# Fitting an antibody to a DUF736 surface

A lone phenylalanine, just past a pair of glycines, stands out in a site rich in charged side chains. It belongs to our target, a DUF736 domain-containing protein from Sphingomonadaceae. The binder is an antibody Fv.

Target: MNQITIGTFRRDNGSWKGRIQTLGLDAPLYLAEVDPRENEGKCPDMRVYLGDSADGLPIGEARHRPGGPGGFHIAVRIDGPLFPRPIDAMLLTAGHGDVHYLVWNRTPEPASGG

Starting Fv: VH: QVQLQESGPGLVKPSETLSLTCTVSGFSFENAVIHWVRQAPGKGLEWLGVIDYDGDADYNTPFTSRLTISVDTSKNQFSLKLSSVTAADTAVYYCARDRAFGLLHWGQGTLVTVSS VL: EIVLTQSPDFQSVTPKEKVTITCRASQSVGSYLHWYQQKPDQSPKLLIKHASQLLSGIPSRFSGSGSGTDFTLTINSLEAEDAATYYCQQYDSYPYTFGQGTKLEIK

Computed backbone of the complex, before any changes:
């Protein structure tokens, strides 16, 4: 069993509201869709905010990815000064239920050097 | 300015392989998610598949045996190959950029005619 | 796969009239539906995301509503430039699917 549920989310008018629950972070999160027309540069699909709205502290980014259960998901990356490594997780977005899970796998460290 | 441009041959013989490229510019390729959509003359839109810059792809079910979508990161190009084509594959082929599940930026499309 | 059926297939309309286009899904897609406009000889253009969210830069005469299986695109006070084909598209699951299209012409 490699996949761990670390949060629950629901859709909120094109954004996502939920909560992450890990030993290092137990807090409400808000995933705000970036204005599609703003993406003329290196903008993500979504920004991750601590709290219940885009007024909170920005702590991450997210983007649509093919793959995962149901054929696609949102790849979420959360990082902050107290984290030894970013949290990389998958928000399972396929389907229309009231609860969508944020899931995490321990990512193997990349091979060094190249 | 975000741009996508499809290119490839306008005419392909039946049973051969249709090959197209989509050259992209004006946005971060590390976050690129590119869809392929086609439209037969006078008909509606048909989704073919999707790929991200890492090469993870999904295909529409009828095409899983004939369709390959790929990326060449050194050229900022996405490619489509459709094997064993018939006249039913005659269409305008589009590549389109995904932004949070919406197909926001589209190429101009390229017509491919399958004819002897 | 999820089949989207639009109604009507074709409509000839007078400028300044209200136009309603419907899209019915073969199974619930929640609010995971977009609307596109395609003018002759052009690529499709995204108008409305998530059933009801109008993209910035799209005229306010366009609106979308619905959830589950029944969706509506409304054009309040149609303008001549709105002559186009309109497609709904679900993104609840792969494969993405489009409605067959609704062509609007101006009288």
């Amino acid at each position: 069993m490699n996949q761990i549920t670390i949060g629950t989310f629901r859709r909120d008018n094109g954004s996502w509201k939920g909560r992450i629950q890990t030993l290092g972070l137990d807090a409400p999160l808000y995933l705000a869709e970036v204005d599609p027309r703003e993406n003329e540069g290196k903008c993500p699909d979504m920004r991750v905010y601590l709290g219940d709205s885009a007024d909170g502290l920005p702590i991450g980014e997210a983007r649509h990815r093919p793959g995962g259960p149901g054929g696609f998901h949102i790849a979420v990356r959360i990082d902050g000064p107290l984290f030894p490594r970013p949290i990389d997780a998958m928000l399972l977005t396929a389907g229309h239920g009231d609860v969508h899970y944020l899931v995490w796998n321990r990512t193997p460290e990349p091979a060094s050097g190249g | 300015q975000v741009q996508l441009q499809e290119s490839g041959p306008g005419l392909v013989k039946p049973s051969e392989t249709l090959s197209l490229t989509c050259t992209v510019s004006g946005f971060s390729f590390e976050n690129a998610v590119i869809h392929w959509v086609r439209q037969a003359p006078g008909k509606g839109l048909e989704w073919l598949g999707v790929i991200d810059y890492d090469g993870d792809a999904d295909y529409n079910t009828p095409f899983t045996s004939r369709l390959t979508i790929s990326v060449d990161t050194s050229k900022n190009q996405f490619s489509l190959k459709l094997s064993s084509v018939t006249a039913a594959d005659t269409a305008v082929y589009y590549c389109a950029r995904d932004r949070a599940f919406g197909l926001l930026h589209w190429g101009q499309g390229t017509l491919v005619t399958v004819s002897s | 796969e999820i089949v989207l059926t639009q109604s009507p297939d074709f409509q000839s309309v007078t400028p300044k009239e209200k136009v309603t286009i419907t899209c019915r899904a073969s199974q619930s897609v929640g609010s995971y539906l977009h609307w596109y406009q395609q003018k002759p000889d052009q690529s499709p253009k995204l108008l409305i995301k998530h059933a009801s969210q109008l993209l910035s830069g799209i005229p306010s005469r366009f609106s979308g509503s619905g959830s589950g299986t029944d969706f509506t695109l409304t054009i309040n006070s149609l303008e001549a430039e709105d002559a186009a084909t309109y497609y709904c598209q679900q993104y609840d699951s792969y494969p993405y699917t489009f409605g067959q299209g609704t062509k609007l012409e101006i009288k």

Every structure and binding outcome here is a computed prediction, not a laboratory measurement.

Each step mutates the template, meaning the best design so far. Antibody residues are marked heavy or light and numbered sequentially along each chain; all other residues are the target's.

## Light CDR3 and heavy CDR3

Problem: Heavy N31 hydrogen-bonds to target R63, light D92 to G95, and light Y94 to H64. Would a variant with heavy N31Y plus light D92H and Y94H be preferred over the template?

Solution: No, neither is predicted to bind better, so the template stays. Heavy Y31 rests against R63, light H92 bonds to R11, and light H94 bonds to the G70 and G71 backbone. The new bonds may simply offset those lost.

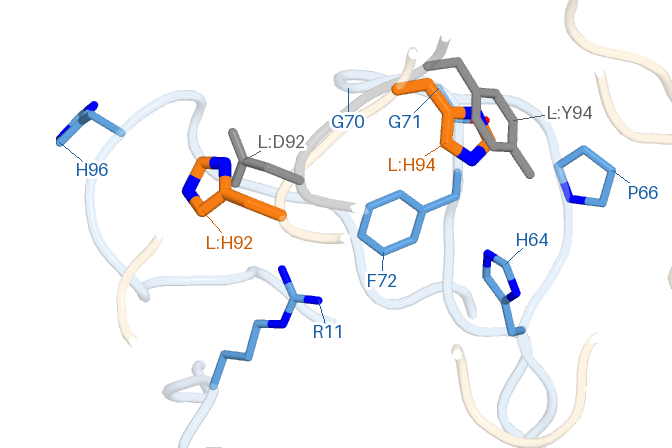
Light Y94H and D92H, with old side chains gray, new ones orange, and target residues including R11, G70 and F72 blue. The close-ups each come from a single predicted structure, whose polar contacts are dashed; some don't hold up in repeat predictions, and the text doesn't count them.

Problem: Heavy E30 grazes R63, while heavy F101 lies against H64, F72 and I74. Would heavy E30I with F101R outcompete the template?

Solution: No, it is expected to lose. The isoleucine finds no lasting partner, and the arginine keeps H64 and F72 but misses I74. A charge may suit this largely nonpolar patch poorly.

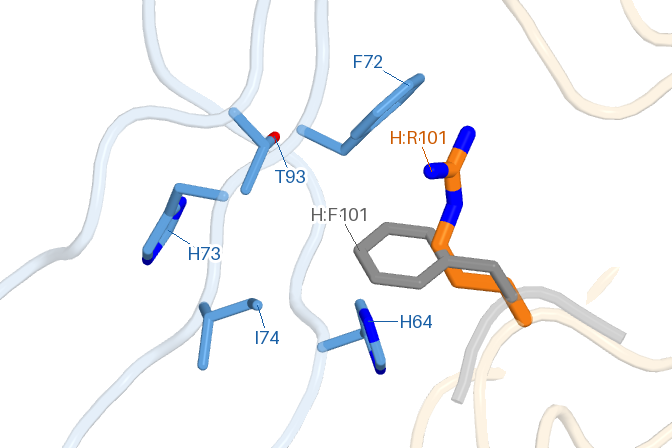
Heavy F101R with target H64, F72 and I74.

Problem: Heavy V33 touches H64 and P66, and heavy A100 touches E33 and D45. Will the target be bound less tightly after heavy V33L and A100G?

Solution: No, more tightly in the model, and both mutations enter the template. Leucine keeps the valine's partners, glycine makes only faint contact, and heavy F101 shifts from H64 toward E33. A longer aliphatic side chain and a more flexible loop may fit better, though their effects cannot be separated.

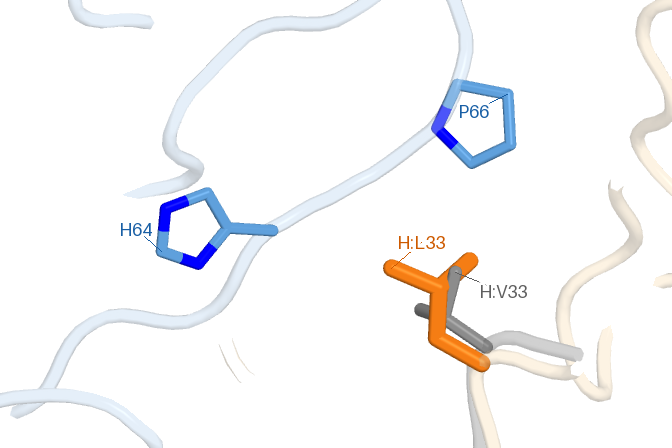
Heavy V33L with target H64 and P66.

Problem: Heavy F101 now rests on E33 and P36, and light G30 skims H96. Do heavy F101R and light G30Y improve binding?

Solution: No, predicted binding declines. Light Y30 reaches R11, but the new arginine moves to H64 and F72, and heavy L33 loses H64. Giving up the ring against P36 may be the cost.

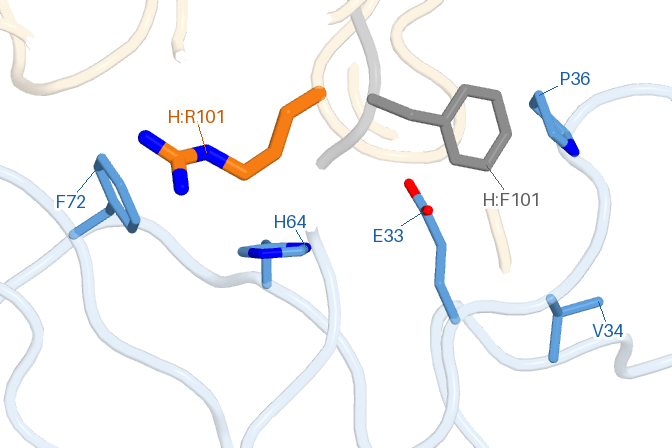
Heavy F101R with target E33, P36, H64 and F72.

Problem: Heavy L33 covers H64 and P66, and heavy F101 covers E33 and P36. Light V29 brushes H96, while light Y94 lies along G70, G71 and F72. Would heavy L33V and F101L with light V29I and Y94F be preferred?

Solution: No, the template is predicted to bind better. Heavy V33 hardly reaches H64, heavy L101 moves to H64 and F72, and light F94 loses F72. The smaller side chains probably fill the interface less well.

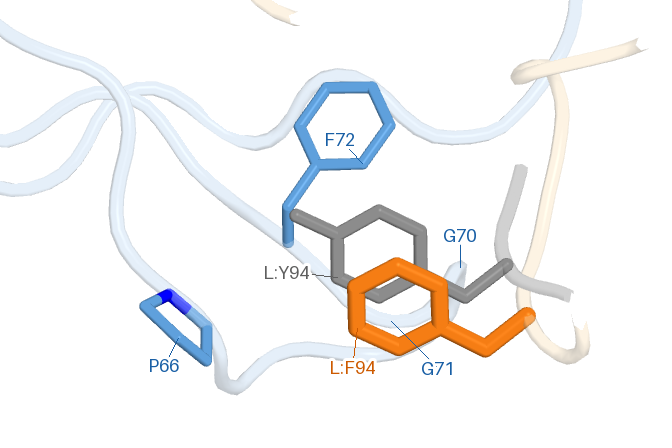
Light Y94F with target G70, G71 and F72.

Problem: Heavy F101 meets E33 and P36, light G30 grazes H96, and light Y94 bonds to G70. Would heavy F101R with light G30Y and Y94F outcompete the template?

Solution: No, it is expected to lose heavily. Heavy R101 sits near R11, suggesting charge repulsion, and light F94 lacks the G70 bond. Only light Y94F distinguishes this from the earlier pair, so it seems harmful in this setting.

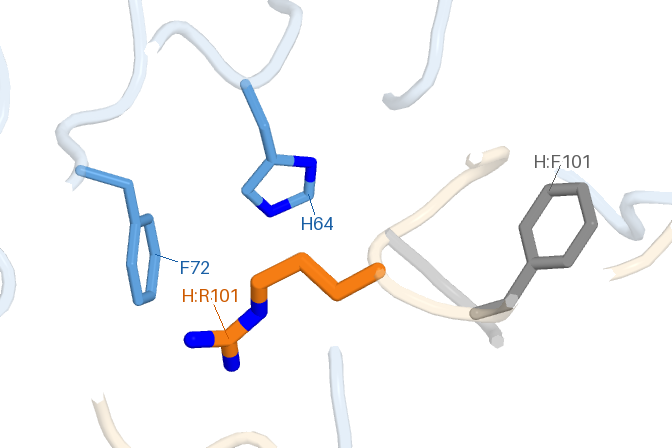
Heavy F101R with target H64 and F72, the old binder overlaid on the new pose.

Problem: Light Y32 bonds to R11 and touches H96, which light V29 skims. Heavy F101 rests on E33 and P36, and light Y94 on G71 and F72. Will heavy F101L with light V29I, Y32G and Y94F loosen binding?

Solution: Yes, modelled binding is weaker. Light G32 and I29 have no stable contacts, and heavy L101 meets only H64. A new salt bridge from light D92 to R11 apparently cannot replace the missing rings.

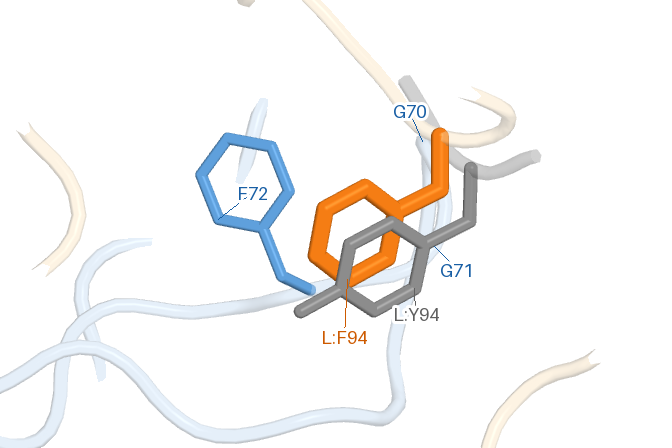
Light Y94F beside target G70, G71 and F72.

Problem: Heavy Y53 has no regular partner, heavy F101 contacts E33 and P36, and light Y94 lines G70 through F72. Do heavy Y53H and F101R with light Y94F improve binding?

Solution: No, predicted binding falls sharply. Heavy H53 stays unengaged and light F94 preserves the tyrosine's contacts. Suspicion falls on the arginine, which again leaves E33 and P36, although it is never tested alone.

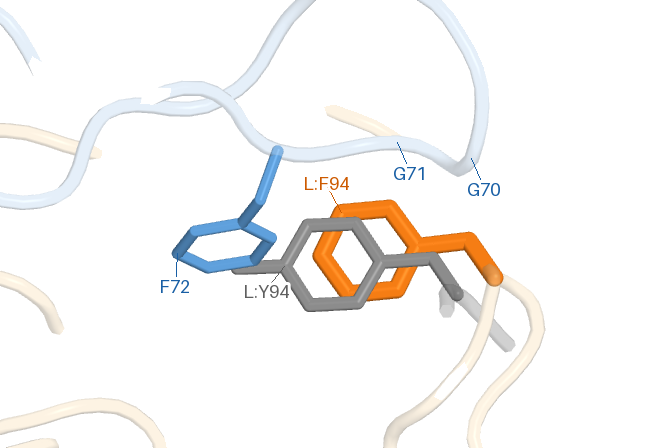
Light Y94F and the target stretch from G70 to F72.

Problem: Heavy D54 forms a salt bridge with R65, heavy L104 touches P36, and light Y94 lies against G71 and F72. Would heavy D54E and L104I with light Y94M be preferred?

Solution: No, the prediction strongly favors the template. Each replacement keeps its partners, while light S93 loses G70. The contacts do not explain so large a drop.

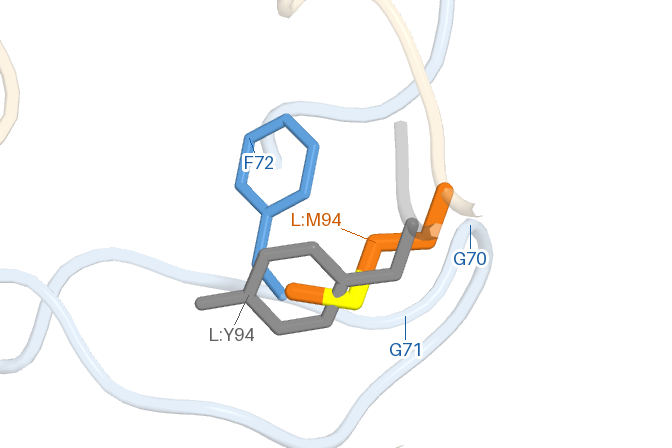
Light Y94M with target G70, G71 and F72.

Problem: Light G30 just reaches H96, and light Y94 follows G70 through F72. Would light G30Y and Y94F alone outcompete the template?

Solution: No, the pair is predicted to lose by a wide margin. Light F94 holds its contacts, but light Y30 only grazes G97, and light S28 and Y32 both lose interactions with H96. Replacing glycine with a bulky ring may disturb that loop.

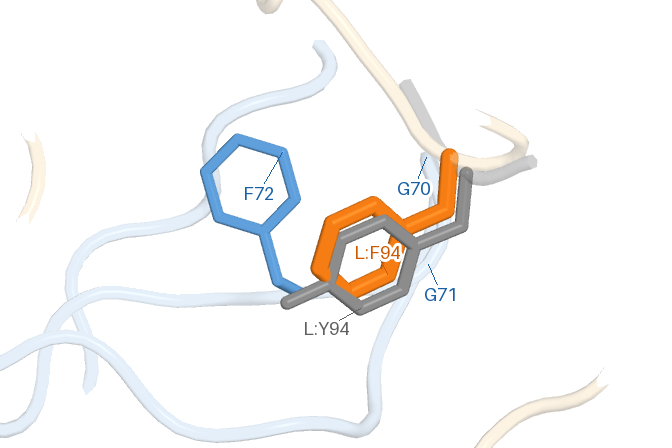
Light Y94F alongside target G70, G71 and F72.

## The heavy loops along target R63 to P66

Problem: Heavy D52 and D54 form salt bridges with R65, and light Q53 bonds to N13. Will the target be held less tightly after heavy D52Y and D54E with light Q53L?

Solution: Yes, far less tightly by prediction. The model settles on no reliable arrangement, so crowding by the tyrosine and loss of the glutamine's hydrogen bonding remain guesses.

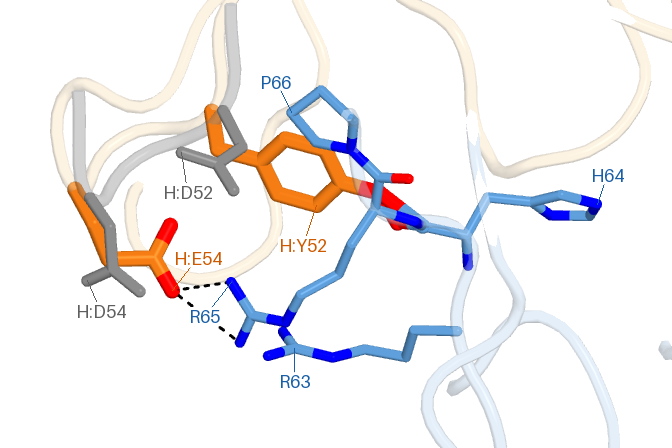
Heavy D52Y and D54E with target R63 through P66.

Problem: Heavy Y53 makes no lasting contact, while heavy D54 and D56 both pair with R65. Do heavy Y53H, D54E and D56T improve binding?

Solution: Yes, predicted binding improves, and all three join the template. Heavy T56 rests on P66, heavy H53 brushes R65, and heavy E54 disengages. The salt bridges to R65 go, even that of heavy D52, but heavy E30 gains contacts with R63 and R65, and heavy F27 with G41. Exposed salt bridges often contribute little, so closer packing may outweigh them.

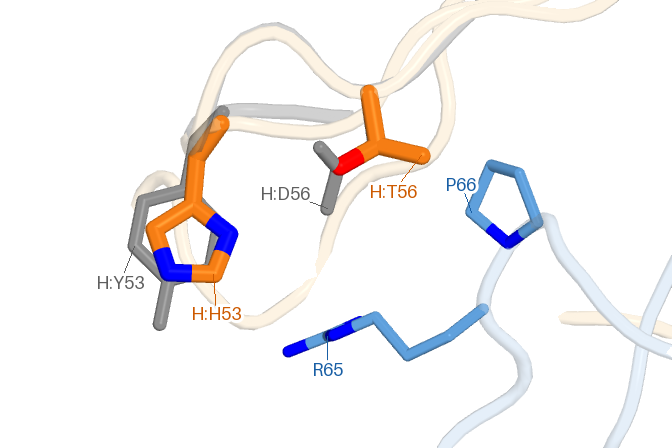
Heavy D56T and Y53H with target R65 and P66.

Problem: Heavy L33 sits on H64 and P66, heavy R99 bonds to D45 and the P44 backbone, and light D92 bonds to H96. Would heavy L33F and R99N with light D92V be preferred?

Solution: No, the template is expected to bind far better. No dependable structure emerges. Plausibly, asparagine lacks the reach and charge for D45, while phenylalanine may crowd its neighbors and valine has no polar side chain for H96.

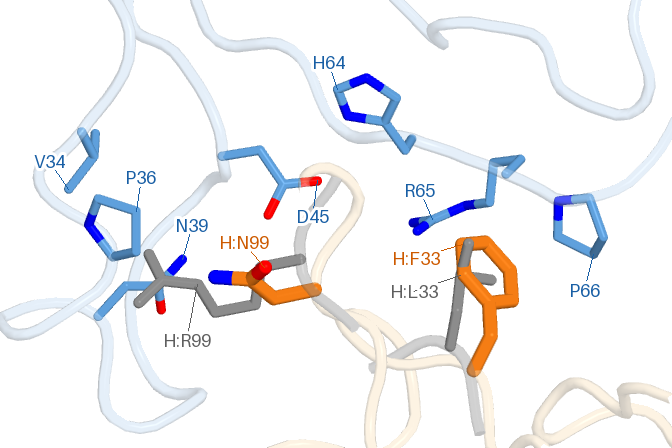
Heavy R99N and L33F with target D45, H64 and P66.

Problem: Heavy L33 and T56 press on P66, heavy H53 skims R65, and heavy G100 skims H64. Would the reversions heavy L33V, H53Y, T56D and G100A outcompete the template?

Solution: No, the model has them losing badly. Salt bridges to R65 return and heavy A100 bonds to D45, but heavy V33 and D56 make only glancing contact, and heavy F27 loses G41. Packing again seems to count for more than pairing with R65.

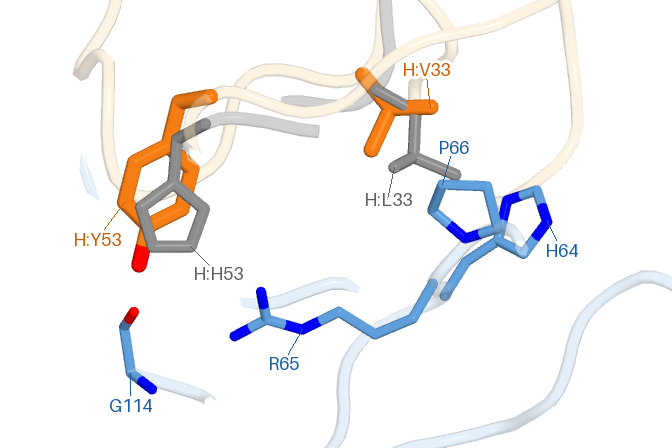
Heavy L33V and H53Y with target H64, R65 and P66.

Problem: Heavy N31 bonds to G41 and R63, and heavy L33 touches H64 and P66. Light S28 bonds to H96, and light Y32 to R11. Will heavy N31D and L33D with light S28E and Y32R weaken binding?

Solution: Yes, computed binding is much weaker. Heavy D31 gains a salt bridge to R63, but heavy D33 loses H64, and light R32 puts a positive charge beside R11. Repulsion and the cost of burying an acid are likely culprits.

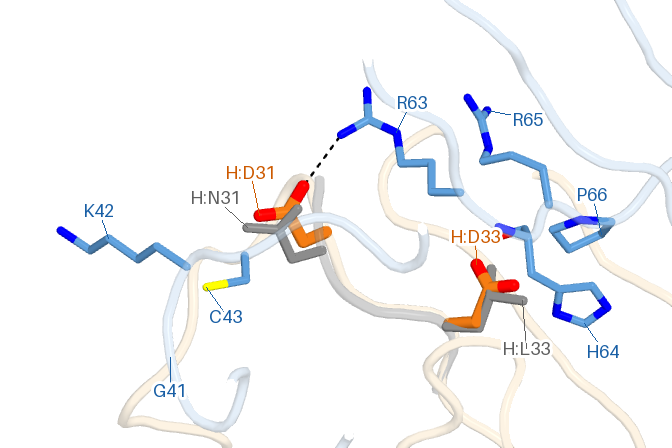
Heavy N31D and L33D with target G41, R63, H64 and P66.

## Around target F72, D45 and R65

Problem: Heavy S28 bonds to the G41 backbone, and heavy E30 forms a salt bridge with R63. Light Y94 lines G70 through F72, and light Y96 grazes F72. Do heavy S28E and E30I with light Y94F and Y96L improve binding?

Solution: Yes, modelled binding improves, and the template takes all four. Heavy E28 and light F94 keep their backbone bonds, and heavy I30 lies against R63. Light L96 has no steady partner, but light Y91 now meets F72, perhaps using freed space. Light Y94F and heavy E30I also appear in losing variants, so the credit belongs to the combination.

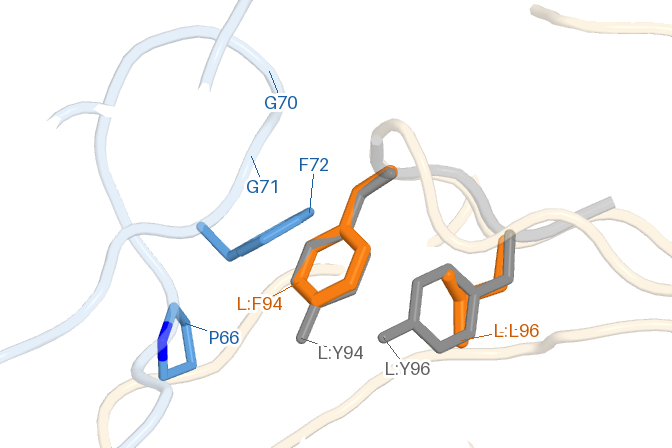
Light Y94F and Y96L with target P66, G70, G71 and F72.

Problem: Heavy V50 brushes P66, and heavy R99 holds P44 and D45. Light H50 contacts G14 and E33, and light S93 touches G70. Would heavy V50I and R99K with light H50W and S93A be preferred?

Solution: No, the template is predicted to bind much better. Heavy I50 reaches F72 and light W50 keeps its partners, but light A93 and heavy K99 make only faint contact. Lysine retains the charge yet loses the bonds, suggesting that arginine's branched tip matters.

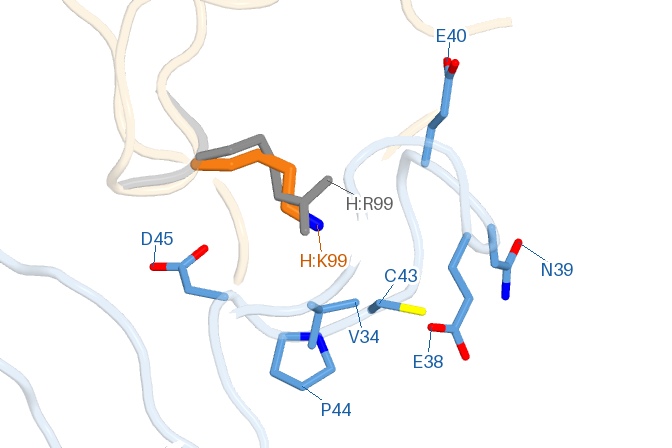
Heavy R99K with target E40, C43, P44 and D45.

Problem: Heavy H53 grazes R65, and heavy T56 rests on P66. Would heavy H53Y and T56D outcompete the template?

Solution: Plausibly not; they are evenly matched in the model, and the template stays. The tyrosine settles against R65 while the aspartate eases off P66, perhaps an even trade. This hints that the earlier four-way reversion suffers mainly at heavy positions 33 and 100, though the background differs.

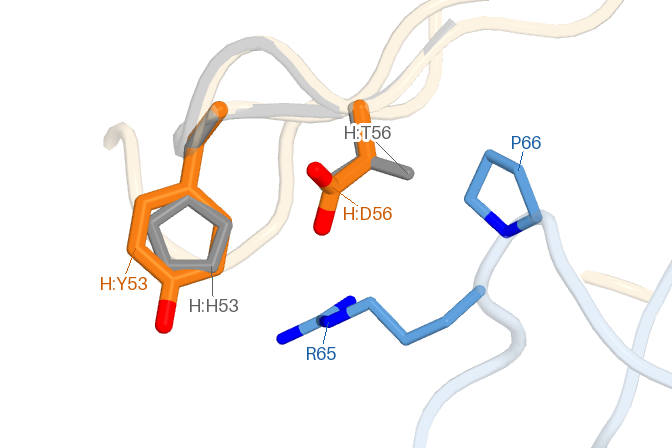
Heavy T56D and H53Y with target R65 and P66.

## The whole interface

The best design carries heavy S28E, E30I, V33L, Y53H, D54E, D56T and A100G, with light Y94F and Y96L. It is predicted to bind far better than the starting Fv, through a confidently modelled interface.

Final Fv: VH: QVQLQESGPGLVKPSETLSLTCTVSGFEFINALIHWVRQAPGKGLEWLGVIDHEGTADYNTPFTSRLTISVDTSKNQFSLKLSSVTAADTAVYYCARDRGFGLLHWGQGTLVTVSS VL: EIVLTQSPDFQSVTPKEKVTITCRASQSVGSYLHWYQQKPDQSPKLLIKHASQLLSGIPSRFSGSGSGTDFTLTINSLEAEDAATYYCQQYDSFPLTFGQGTKLEIK

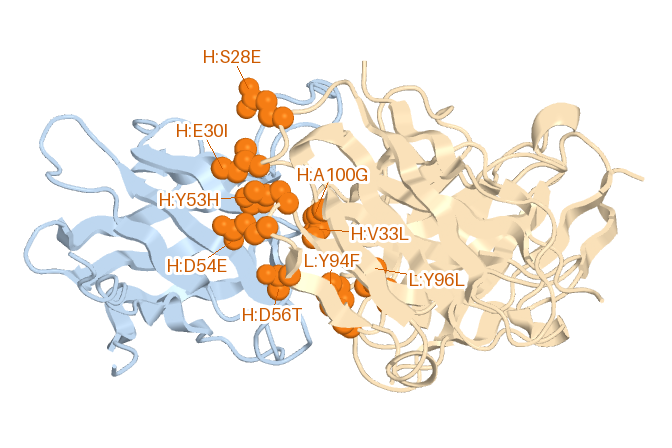
The final complex, with the target pale blue, the binder pale orange and mutated side chains as orange spheres.

What does this target want? Every step combines mutations, so lessons about single positions are inferences. The predictions favor arginine at heavy 99 for target P44 and D45, and phenylalanine at heavy 101 against E33 and P36. They also favor leucine at heavy 33 over H64 and P66, paired with glycine at heavy 100.

On the light chain, they favor tyrosine at 32 for target R11, glycine at 30, and an aromatic ring at 94 beside target G71 and F72. Light K49 and H50 supply polar partners for target E33.

The predictions argue against positive charge near target R11, against shrinking or charging heavy 33, and against replacing heavy R99 or F101 even with similar residues. Along target R63 to P66, they favor close packing and backbone hydrogen bonds over extra salt bridges.